The target is a SecDF P1 head subdomain domain-containing protein.

Target sequence: MIGLIAGFALTCSVAAHAETVRIPVQSAAVAHDDVTNQDFVDVKLTPEGQRNLAAFTRDRVGKMIHIRADDVMLTSPTVMSPIEGGALRLSPGVDGFGGMSAQQIAQRLSTGSTINVSDDK

Starting antibody Fv: VH: EVQLVQSGAEVKKPGASVKVSCKASGYDADFFYMHWVRQAPGQGLEWIGYIDYGSGSTTYRRKFQGRVTMTADTSTSTVYMELSSLRSEDTAVYYCARSQQASFLLGYWGQGTLVTVSS VL: DVQVTQSPSSLSASVGDRVTITCRSSQSVLYDNGKYLLSWYLHKPGKAPQLLIYEASKRVSGVPDRFSGSGSGTDFTLTISSLQPEDFATYYCQQGSYNTWTFGQGTKVEIK

Co-folded model of the target and the binder:
């Protein structure tokens, strides 16, 4: 009987697609927050980086995003609001910045590199 | 040291508008949001909304949508909150408070601005 | 919108007492990284509010050890282990979710 059509459709289900966006960086610096007594990395974006991050975050409020430099996952924050300015503050996760210090991240990013932001691990 | 300094007290009639300013110093504004929170006499704290300094983008509590406008002047590190069509129940102390990106903690507060709405 | 309800609305206590204030959110404030979007504030008349606890249990730098936060899911607690004279104030819990920021109605802690 034809009751297995749903099974066929489910077994051919849509491949998971992750969206990843390149965010060109202008500069980065360590910033200390006296309220939390934590070090953050303050990233200033190029105009292209600003547009890319704004477009990516506009539809992802309340969703976790994953921020990488090259292959290294730096932090995985939840988007609290669309990030539409030319500035991004990287907050350390539970284990810091993927085993690197804020100074190491700022140095890596201050050479005019890019970060990659995705909605899938 | 981060300081948030607000404009002085205002007395308004019902139906008027009020515009309160909040000048920030001691930090790079690009990485922060400015919130407005009010407290009416005998009442608790009530969040109004916030503005992103860098983009000028705003988010308002639904109750205030259509009556509140927030703007930023990045050249003077000042944000403004304008509340229109004032009613007596809008009498309150209005605070600005700063949060950082990807955070909801309000670690720094202005001194407050009393707005009195009376006929 | 997420609502946050505090209990009690007021209490009377003496210096040295252990004080417990509860906060209930109408829906979970947990987000995908395992953090709770729940903060506690102290507010005295004529002064700006002061942040005490963020992420449910993390103490702001310089806040005394007698203040602690705990809880999970929708139920959260602020504890003052030994009340001091400067602790008589109104306390607010606050949740921040992606489109709204909501304060509880407050708990006034008064001298007995």
């Amino acid at each position: 009987m034809i009751g297995l059509i749903a099974g066929f459709a489910l077994t051919c289900s849509v491949a998971a697609h992750a969206e990843t966006v390149r965010i060109p960086v202008q500069s980065a610096a360590v910033a200390h927050d006296d309220v939390t007594n934590q070090d953050f990395v303050d990233v200033k974006l190029t105009p292209e980086g600003q547009r890319n991050l704004a477009a990516f975050t506009r539809d992802r409020v309340g969703k976790m995003i994953h921020i990488r430099a090259d292959d290294v996952m730096l932090t995985s924050p939840t988007v609290m609001s669309p990030i539409e300015g030319g500035a991004l503050r990287l907050s350390p996760g539970v284990d810091g910045f993927g085993g690197m210090s804020a100074q190491q991240i700022a140095q890596r990013l201050s050479t005019g590199s890019t970060i990659n932001v995705s909605d899938d691990k | 040291e981060v300081q948030l300094v607000q404009s002085g007290a205002e007395v308004k009639k019902p139906g008027a508008s009020v515009k309160v300013s909040c000048k920030a110093s001691g930090y790079d504004a690009d990485f922060f949001y400015m919130h407005w929170v009010r407290q009416a006499p005998g009442q608790g704290l009530e969040w109004i909304g916030y503005i992103d300094y860098g983009s000028g983008s705003t988010t308002y509590r639904r109750k205030f949508q259509g009556r509140v406008t927030m703007t930023a002047d990045t050249s003077t590190s000042t944000v403004y909150m304008e509340l229109s069509s004032l009613r007596s129940e809008d009498t309150a102390v209005y605070y600005c408070a700063r949060s950082q990106q990807a955070s909801f903690l309000l670690g720094y507060w202005g001194q407050g601005t009393l707005v009195t709405v009376s006929s | 919108d997420v609502q946050v309800t505090q209990s009690p609305s007021s209490l009377s206590a003496s210096v040295g007492d252990r004080v417990t204030i509860t906060c209930r959110s109408s829906q979970s404030v947990l987000y995908d990284n395992g953090k709770y979007l729940l903060s506690w504030y102290l507010h005295k008349p004529g002064k700006a509010p002061q942040l005490l606890i963020y992420e449910a249990s993390k103490r702001v730098s310089g806040v005394p050890d007698r203040f602690s936060g705990s809880g999970s899911g929708t139920d959260f607690t602020l504890t003052i282990s030994s009340l001091q004279p400067e602790d008589f104030a109104t306390y607010y819990c606050q949740q921040g979710s992606y489109n709204t920021w909501t304060f509880g109605q407050g708990t006034k802690v008064e001298i007995k």

None of these binders was made or tested; all structures and binding effects are predictions.

The first variant was H:Asp30Glu + H:Phe31Arg (H: and L: mark the heavy and light chains, each numbered sequentially; target residues have no prefix). H:Asp30 had formed a salt bridge with Lys44, and H:Phe31 had lain across the strand residues Asp42, Val43, Lys44, Ala87, Leu88 and Arg89. In predicted binding, the advantage went by a wide margin to the starting design, which remained the current lead. The pose shifted, the glutamate found no stable partner, the arginine kept only Ala87, and H:Asp28 also lost its salt bridge to Lys44. A positive side chain may be unwelcome near Lys44 and Arg89, though the changes were not separated.

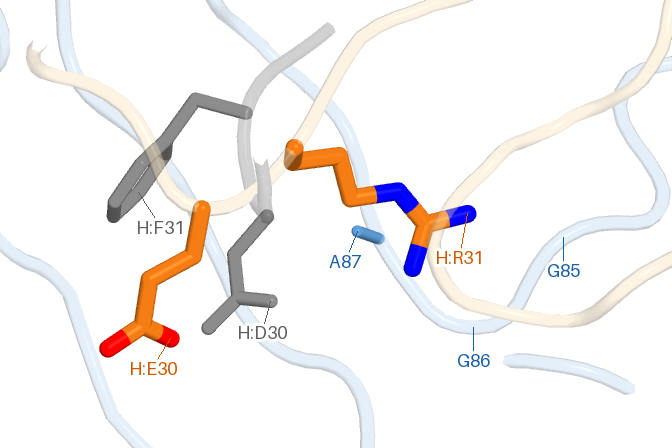
H:Asp30Glu + H:Phe31Arg near Gly85, Gly86 and Ala87, with the old binder overlaid on the new pose, old side chains gray, new ones orange and target residues blue. These views use one predicted model apiece and draw its polar contacts as dashes; the text counts only contacts that most of the models share.

Next came L:Tyr31Trp + L:Ser61Thr. The tyrosine had touched Thr78, and the serine had made a backbone-to-backbone hydrogen bond with Val35. Compared with the current lead, the pair produced roughly equivalent predicted binding and was not kept. Tryptophan reached Met80 as well as Thr78, and threonine preserved the hydrogen bond, which involves no side-chain atoms.

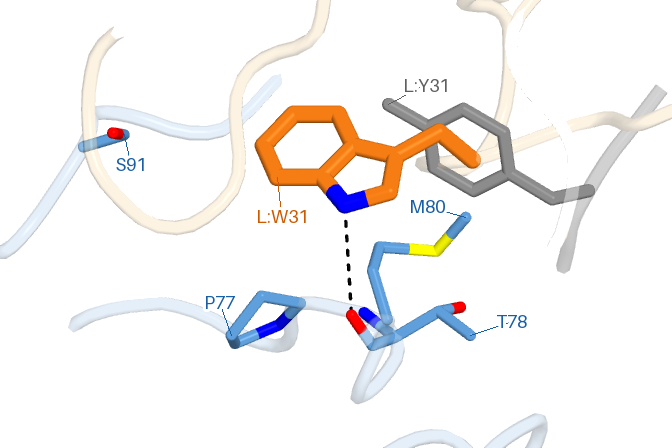
L:Tyr31Trp near Pro77, Thr78 and Met80, with the old binder overlaid on the new pose.

H:Phe31Asn + L:Tyr54Ser replaced the ring spanning the target's strands and a framework tyrosine resting on Thr36. Calculations indicated that this strongly disfavored complex formation. No reliable pose emerged, so new contacts could not be read. Small polar side chains presumably could not replace the broad packing surfaces of the rings.

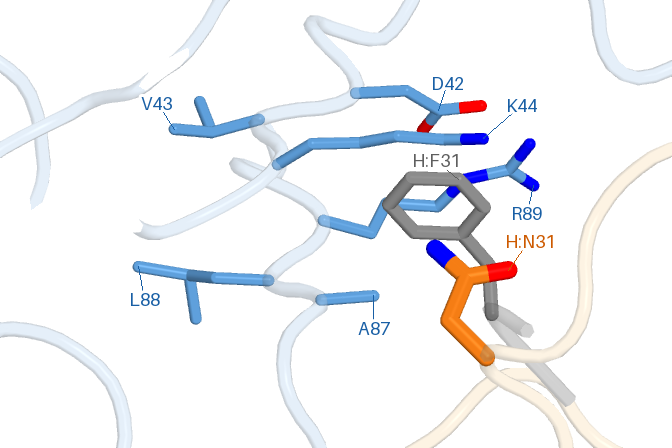
H:Phe31Asn overlaid on the earlier pose, beside Asp42 to Lys44 and Ala87 to Arg89.

In H:Phe32Trp + H:Asp52Glu + H:Tyr108Asn + L:Tyr98Trp, the old residues had respectively contacted Arg89, grazed Glu84 and Gly85, covered Val35, and leaned on Val61 and Gly62. This variant was predicted to bind more weakly than the current lead. H:Trp32 left Arg89 and H:Asn108 scarcely reached Val35, while L:Trp98 met Gly62, Thr78 and Met80. H:Glu52 hydrogen-bonded to the backbone of Glu84 and Gly85 but brought its negative charge near Glu84. Repulsion and lost packing may have outweighed the gains.

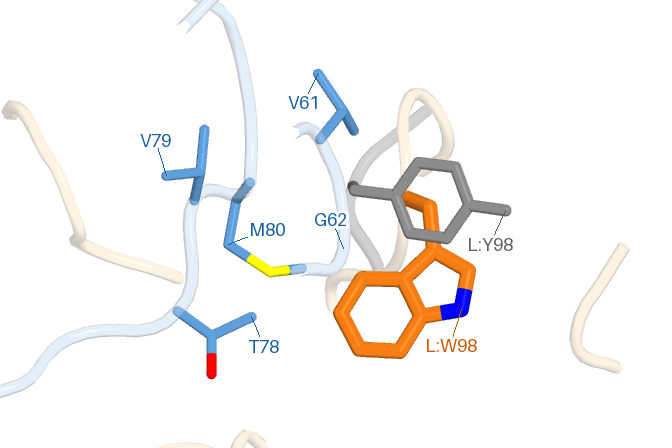
L:Tyr98Trp with Val61, Gly62, Thr78 and Met80.

The binder was then altered by H:Gly107Tyr + H:Tyr108Ile + L:Ser61Tyr + L:Tyr98Asn. The first three positions had met Val35, the glycine only faintly, and the last had touched Val61 and Gly62. The modelled grip loosened. H:Tyr107 settled against Val35 and L:Tyr61 added Asn37 while keeping its backbone bond, but H:Ile108 and L:Asn98 were largely disengaged. With the H:Asp30 salt bridge also gone, the new packing apparently did not repay the losses.

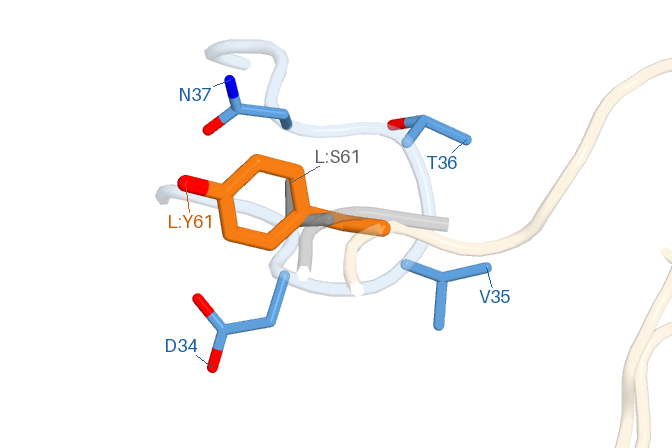
L:Ser61Tyr beside Asp34 to Asn37.

H:Gln101Met + L:Tyr31Thr replaced a glutamine hydrogen-bonded to the backbone of Ala87 and Arg89, and the tyrosine on Thr78. This binder was expected to engage the target far less tightly than the current lead. Threonine still touched Thr78, and methionine lay against Ile83 and Ala87 without the hydrogen bonds. Glutamine's amide can both donate and accept such bonds, so it may have held this region in register; the H:Asp28 salt bridge and part of the H:Phe31 packing also disappeared.

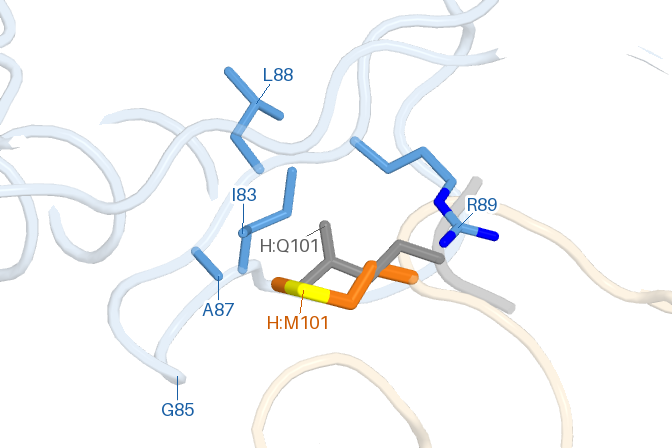
H:Gln101Met among Ile83, Ala87 and Arg89.

H:Gln101Ile + H:Tyr108Thr changed the same backbone-binding glutamine and the ring over Val35. The computed advantage lay heavily with the current lead. Isoleucine made no lasting contact, threonine only brushed Val35, and the binder shifted, losing its salt bridges to Lys44. Like methionine, isoleucine lacks the polar groups that this stretch of target backbone seemed to require.

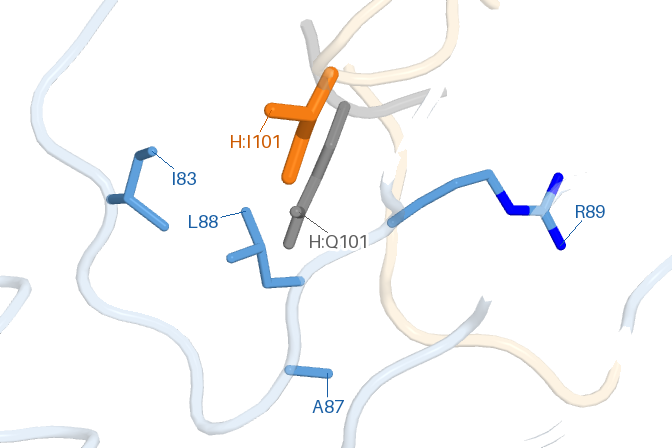
H:Gln101Ile with Ile83, Ala87, Leu88 and Arg89.

H:Tyr108Asn + L:Lys35Leu changed the tyrosine on Val35 and a lysine with no steady partner. It produced looser predicted binding than the current lead. Asparagine hardly reached Val35, and leucine stayed out of contact. Lost hydrophobic cover over Val35 is a plausible explanation, although an effect of removing the lysine's charge could not be excluded.

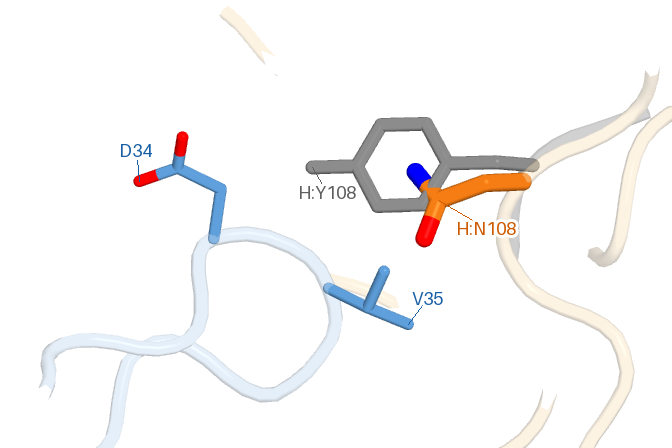
H:Tyr108Asn beside Asp34 and Val35.

In L:Tyr31Gly + L:Asn33Phe, the tyrosine had rested on Thr78 and the asparagine had skimmed Met64, Ser76 and Thr78. Calculations indicated that the pair disfavored complex formation. Glycine lost contact, while phenylalanine met Ser76 and Gly93, and L:Asp32 gained contact with Pro77 and a hydrogen bond to the Thr78 backbone. The contacts alone did not explain the result; glycine may have made the loop more flexible.

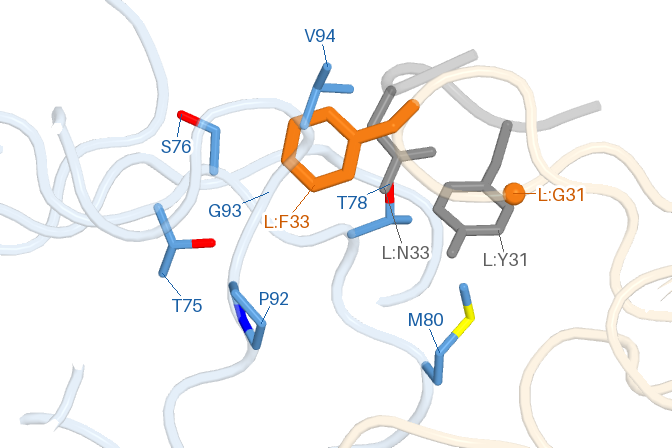
L:Tyr31Gly + L:Asn33Phe near Ser76, Thr78 and Gly93.

H:Phe32Trp + H:Gln100Ala + H:Tyr108Ile + L:Val60Met followed. H:Phe32 had touched Arg89, H:Gln100 had lain against Phe40 and hydrogen-bonded to Arg89, and the others had contacted Val35. The variant was predicted to bind much more weakly than the current lead. Isoleucine and methionine still reached Val35, but tryptophan and alanine held nothing, and the H:Asp28 salt bridge vanished. This suggested that the network around Arg89 mattered, without singling out any change.

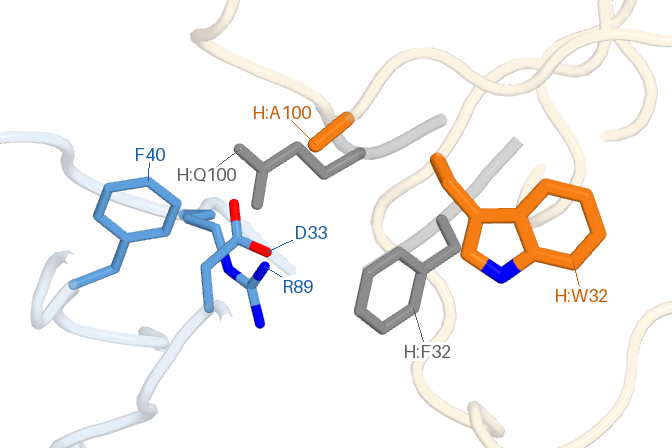
H:Phe32Trp + H:Gln100Ala with Asp33, Phe40 and Arg89.

The binder was next altered by H:Gly54Tyr + H:Gln100Trp + L:Ser61Ile + L:Tyr98Asn. The old residues had respectively grazed Gly85, held Phe40 and Arg89, bonded to the Val35 backbone, and touched Val61 and Gly62. The predicted grip loosened. H:Tyr54 met Gly85, H:Trp100 touched Arg89 without a hydrogen bond, L:Ile61 traded its backbone bond for contact with Asn37, and L:Asn98 disengaged. Added bulk seemed a poor substitute for those polar interactions.

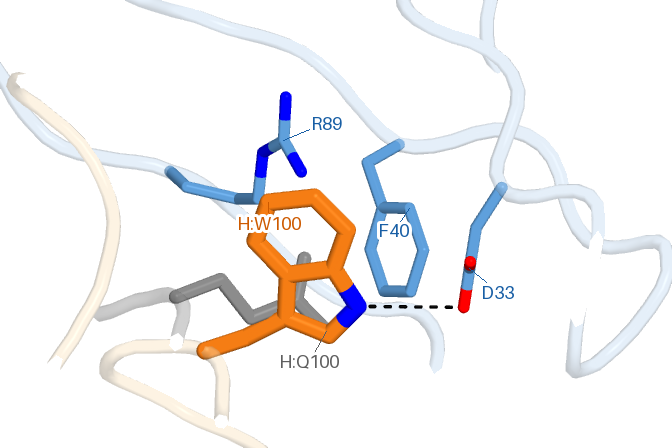
H:Gln100Trp with Asp33, Phe40 and Arg89.

H:Phe31Ile + H:Gly54Thr replaced the strand-spanning ring and the glycine near Gly85. In the model, this binder engaged the target less tightly than the current lead. Isoleucine reached only Asp42, threonine had no stable contact, and the pose shifted, breaking the Lys44 salt bridges. Hydrophobicity alone may not suffice at heavy-chain position 31, where a flat ring seemed to fit best.

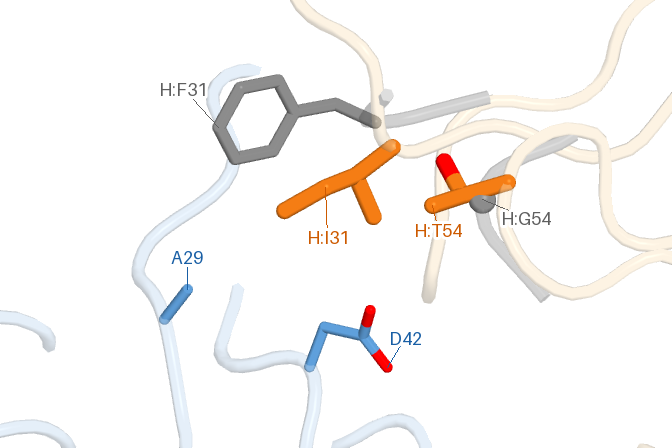
H:Phe31Ile + H:Gly54Thr with Ala29 and Asp42, the old binder overlaid on the new pose.

In H:Gly54Ser + H:Leu105Phe + L:Asp32Gly + L:Asn33Asp, only L:Asp32 had made firm contact, with Met64. H:Gly54 had grazed Gly85, H:Leu105 had brushed Val35 and Thr36, and L:Asn33 had skimmed Met64, Ser76 and Thr78. The predicted advantage went to the variant, which became the current lead with all four changes. H:Ser54 now sat against Gly85 and H:Phe105 against Thr36, while L:Gly32 and L:Asp33 touched the target only lightly. Filling small gaps may have helped, but the credit could not be divided.

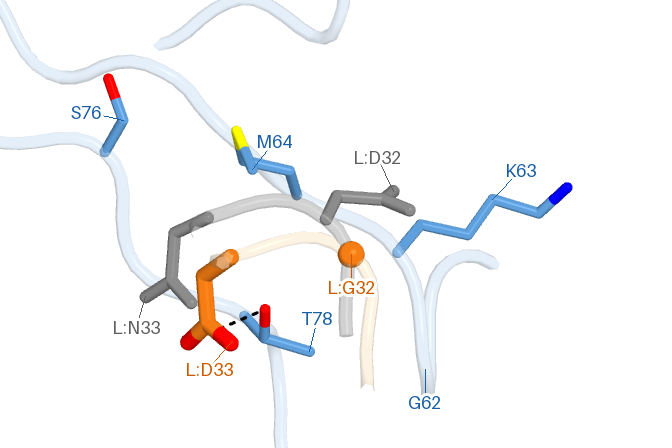
L:Asp32Gly + L:Asn33Asp near Met64, Ser76 and Thr78.

H:Ala102Asn + L:Tyr31Thr was made on this new lead, in which the alanine barely reached Pro77 and the tyrosine no longer had a steady contact. The pair produced tighter predicted binding and was kept. H:Asn102 hydrogen-bonded to the backbone of Thr78 and Met80 and nestled against Val79 and Met80. L:Thr31 touched Thr78, and L:Asp33 closed onto Met64 and Pro77. The amide probably satisfied exposed backbone groups, while the smaller threonine may have let the light-chain loop approach. L:Tyr31Thr had also accompanied H:Gln101Met in a much poorer variant, so its own contribution remained uncertain.

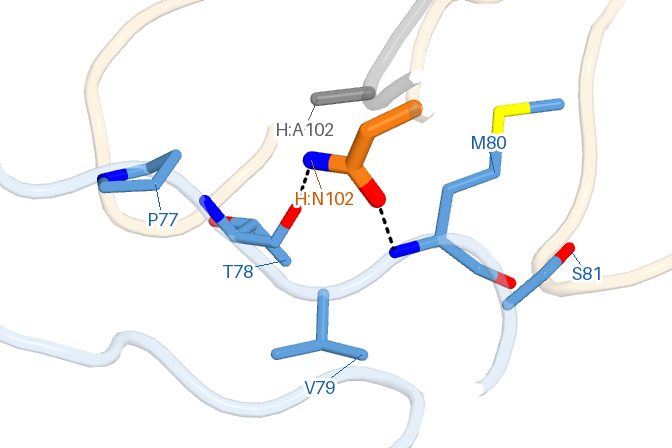
H:Ala102Asn alongside Pro77 to Ser81.

This variant was the best overall, with predicted binding far better than at the start. It carried H:Gly54Ser + H:Ala102Asn + H:Leu105Phe + L:Tyr31Thr + L:Asp32Gly + L:Asn33Asp. Its confidently modelled interface also included a salt bridge from H:Arg98 to the target's Asp33, and hydrogen bonds from H:Tyr50 to Ser81 and from L:Asp33 to Thr78.

Final antibody Fv: VH: EVQLVQSGAEVKKPGASVKVSCKASGYDADFFYMHWVRQAPGQGLEWIGYIDYSSGSTTYRRKFQGRVTMTADTSTSTVYMELSSLRSEDTAVYYCARSQQNSFFLGYWGQGTLVTVSS VL: DVQVTQSPSSLSASVGDRVTITCRSSQSVLTGDGKYLLSWYLHKPGKAPQLLIYEASKRVSGVPDRFSGSGSGTDFTLTISSLQPEDFATYYCQQGSYNTWTFGQGTKVEIK

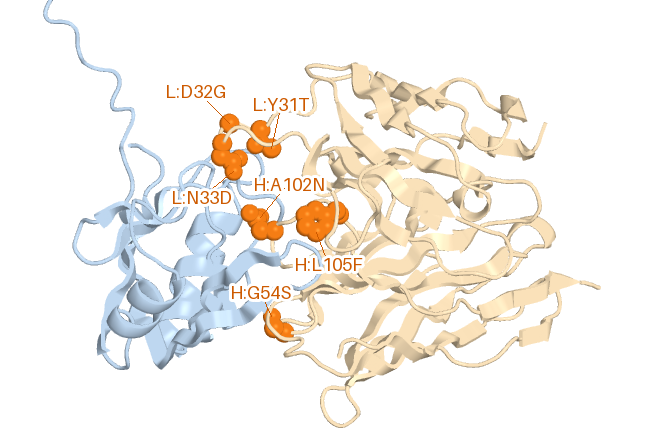
The whole final complex, with the target pale blue, the binder pale orange and side chains that differ from the start as orange spheres.

Although changes were always tried in groups, the predictions favored a consistent heavy-chain core: a flat aromatic ring, H:Phe31, across the target's strands; acidic H:Asp28 and H:Asp30 beside Lys44; and H:Phe32 with H:Gln100 around Arg89. They favored amides facing target backbone, with H:Gln101 at Ala87 and Arg89 and H:Asn102 at Thr78 and Met80. Around Val35 and Thr36, they favored the rings of H:Tyr108, H:Phe105 and L:Tyr54, along with the backbone bond from L:Ser61. Compact residues at light-chain positions 31 to 33 suited the surface near Met64 and Thr78 in the best design. The predictions argued against replacing H:Phe31, exchanging the interface glutamines for hydrophobic residues, shrinking H:Tyr108, or adding bulk at the expense of existing hydrogen bonds and salt bridges.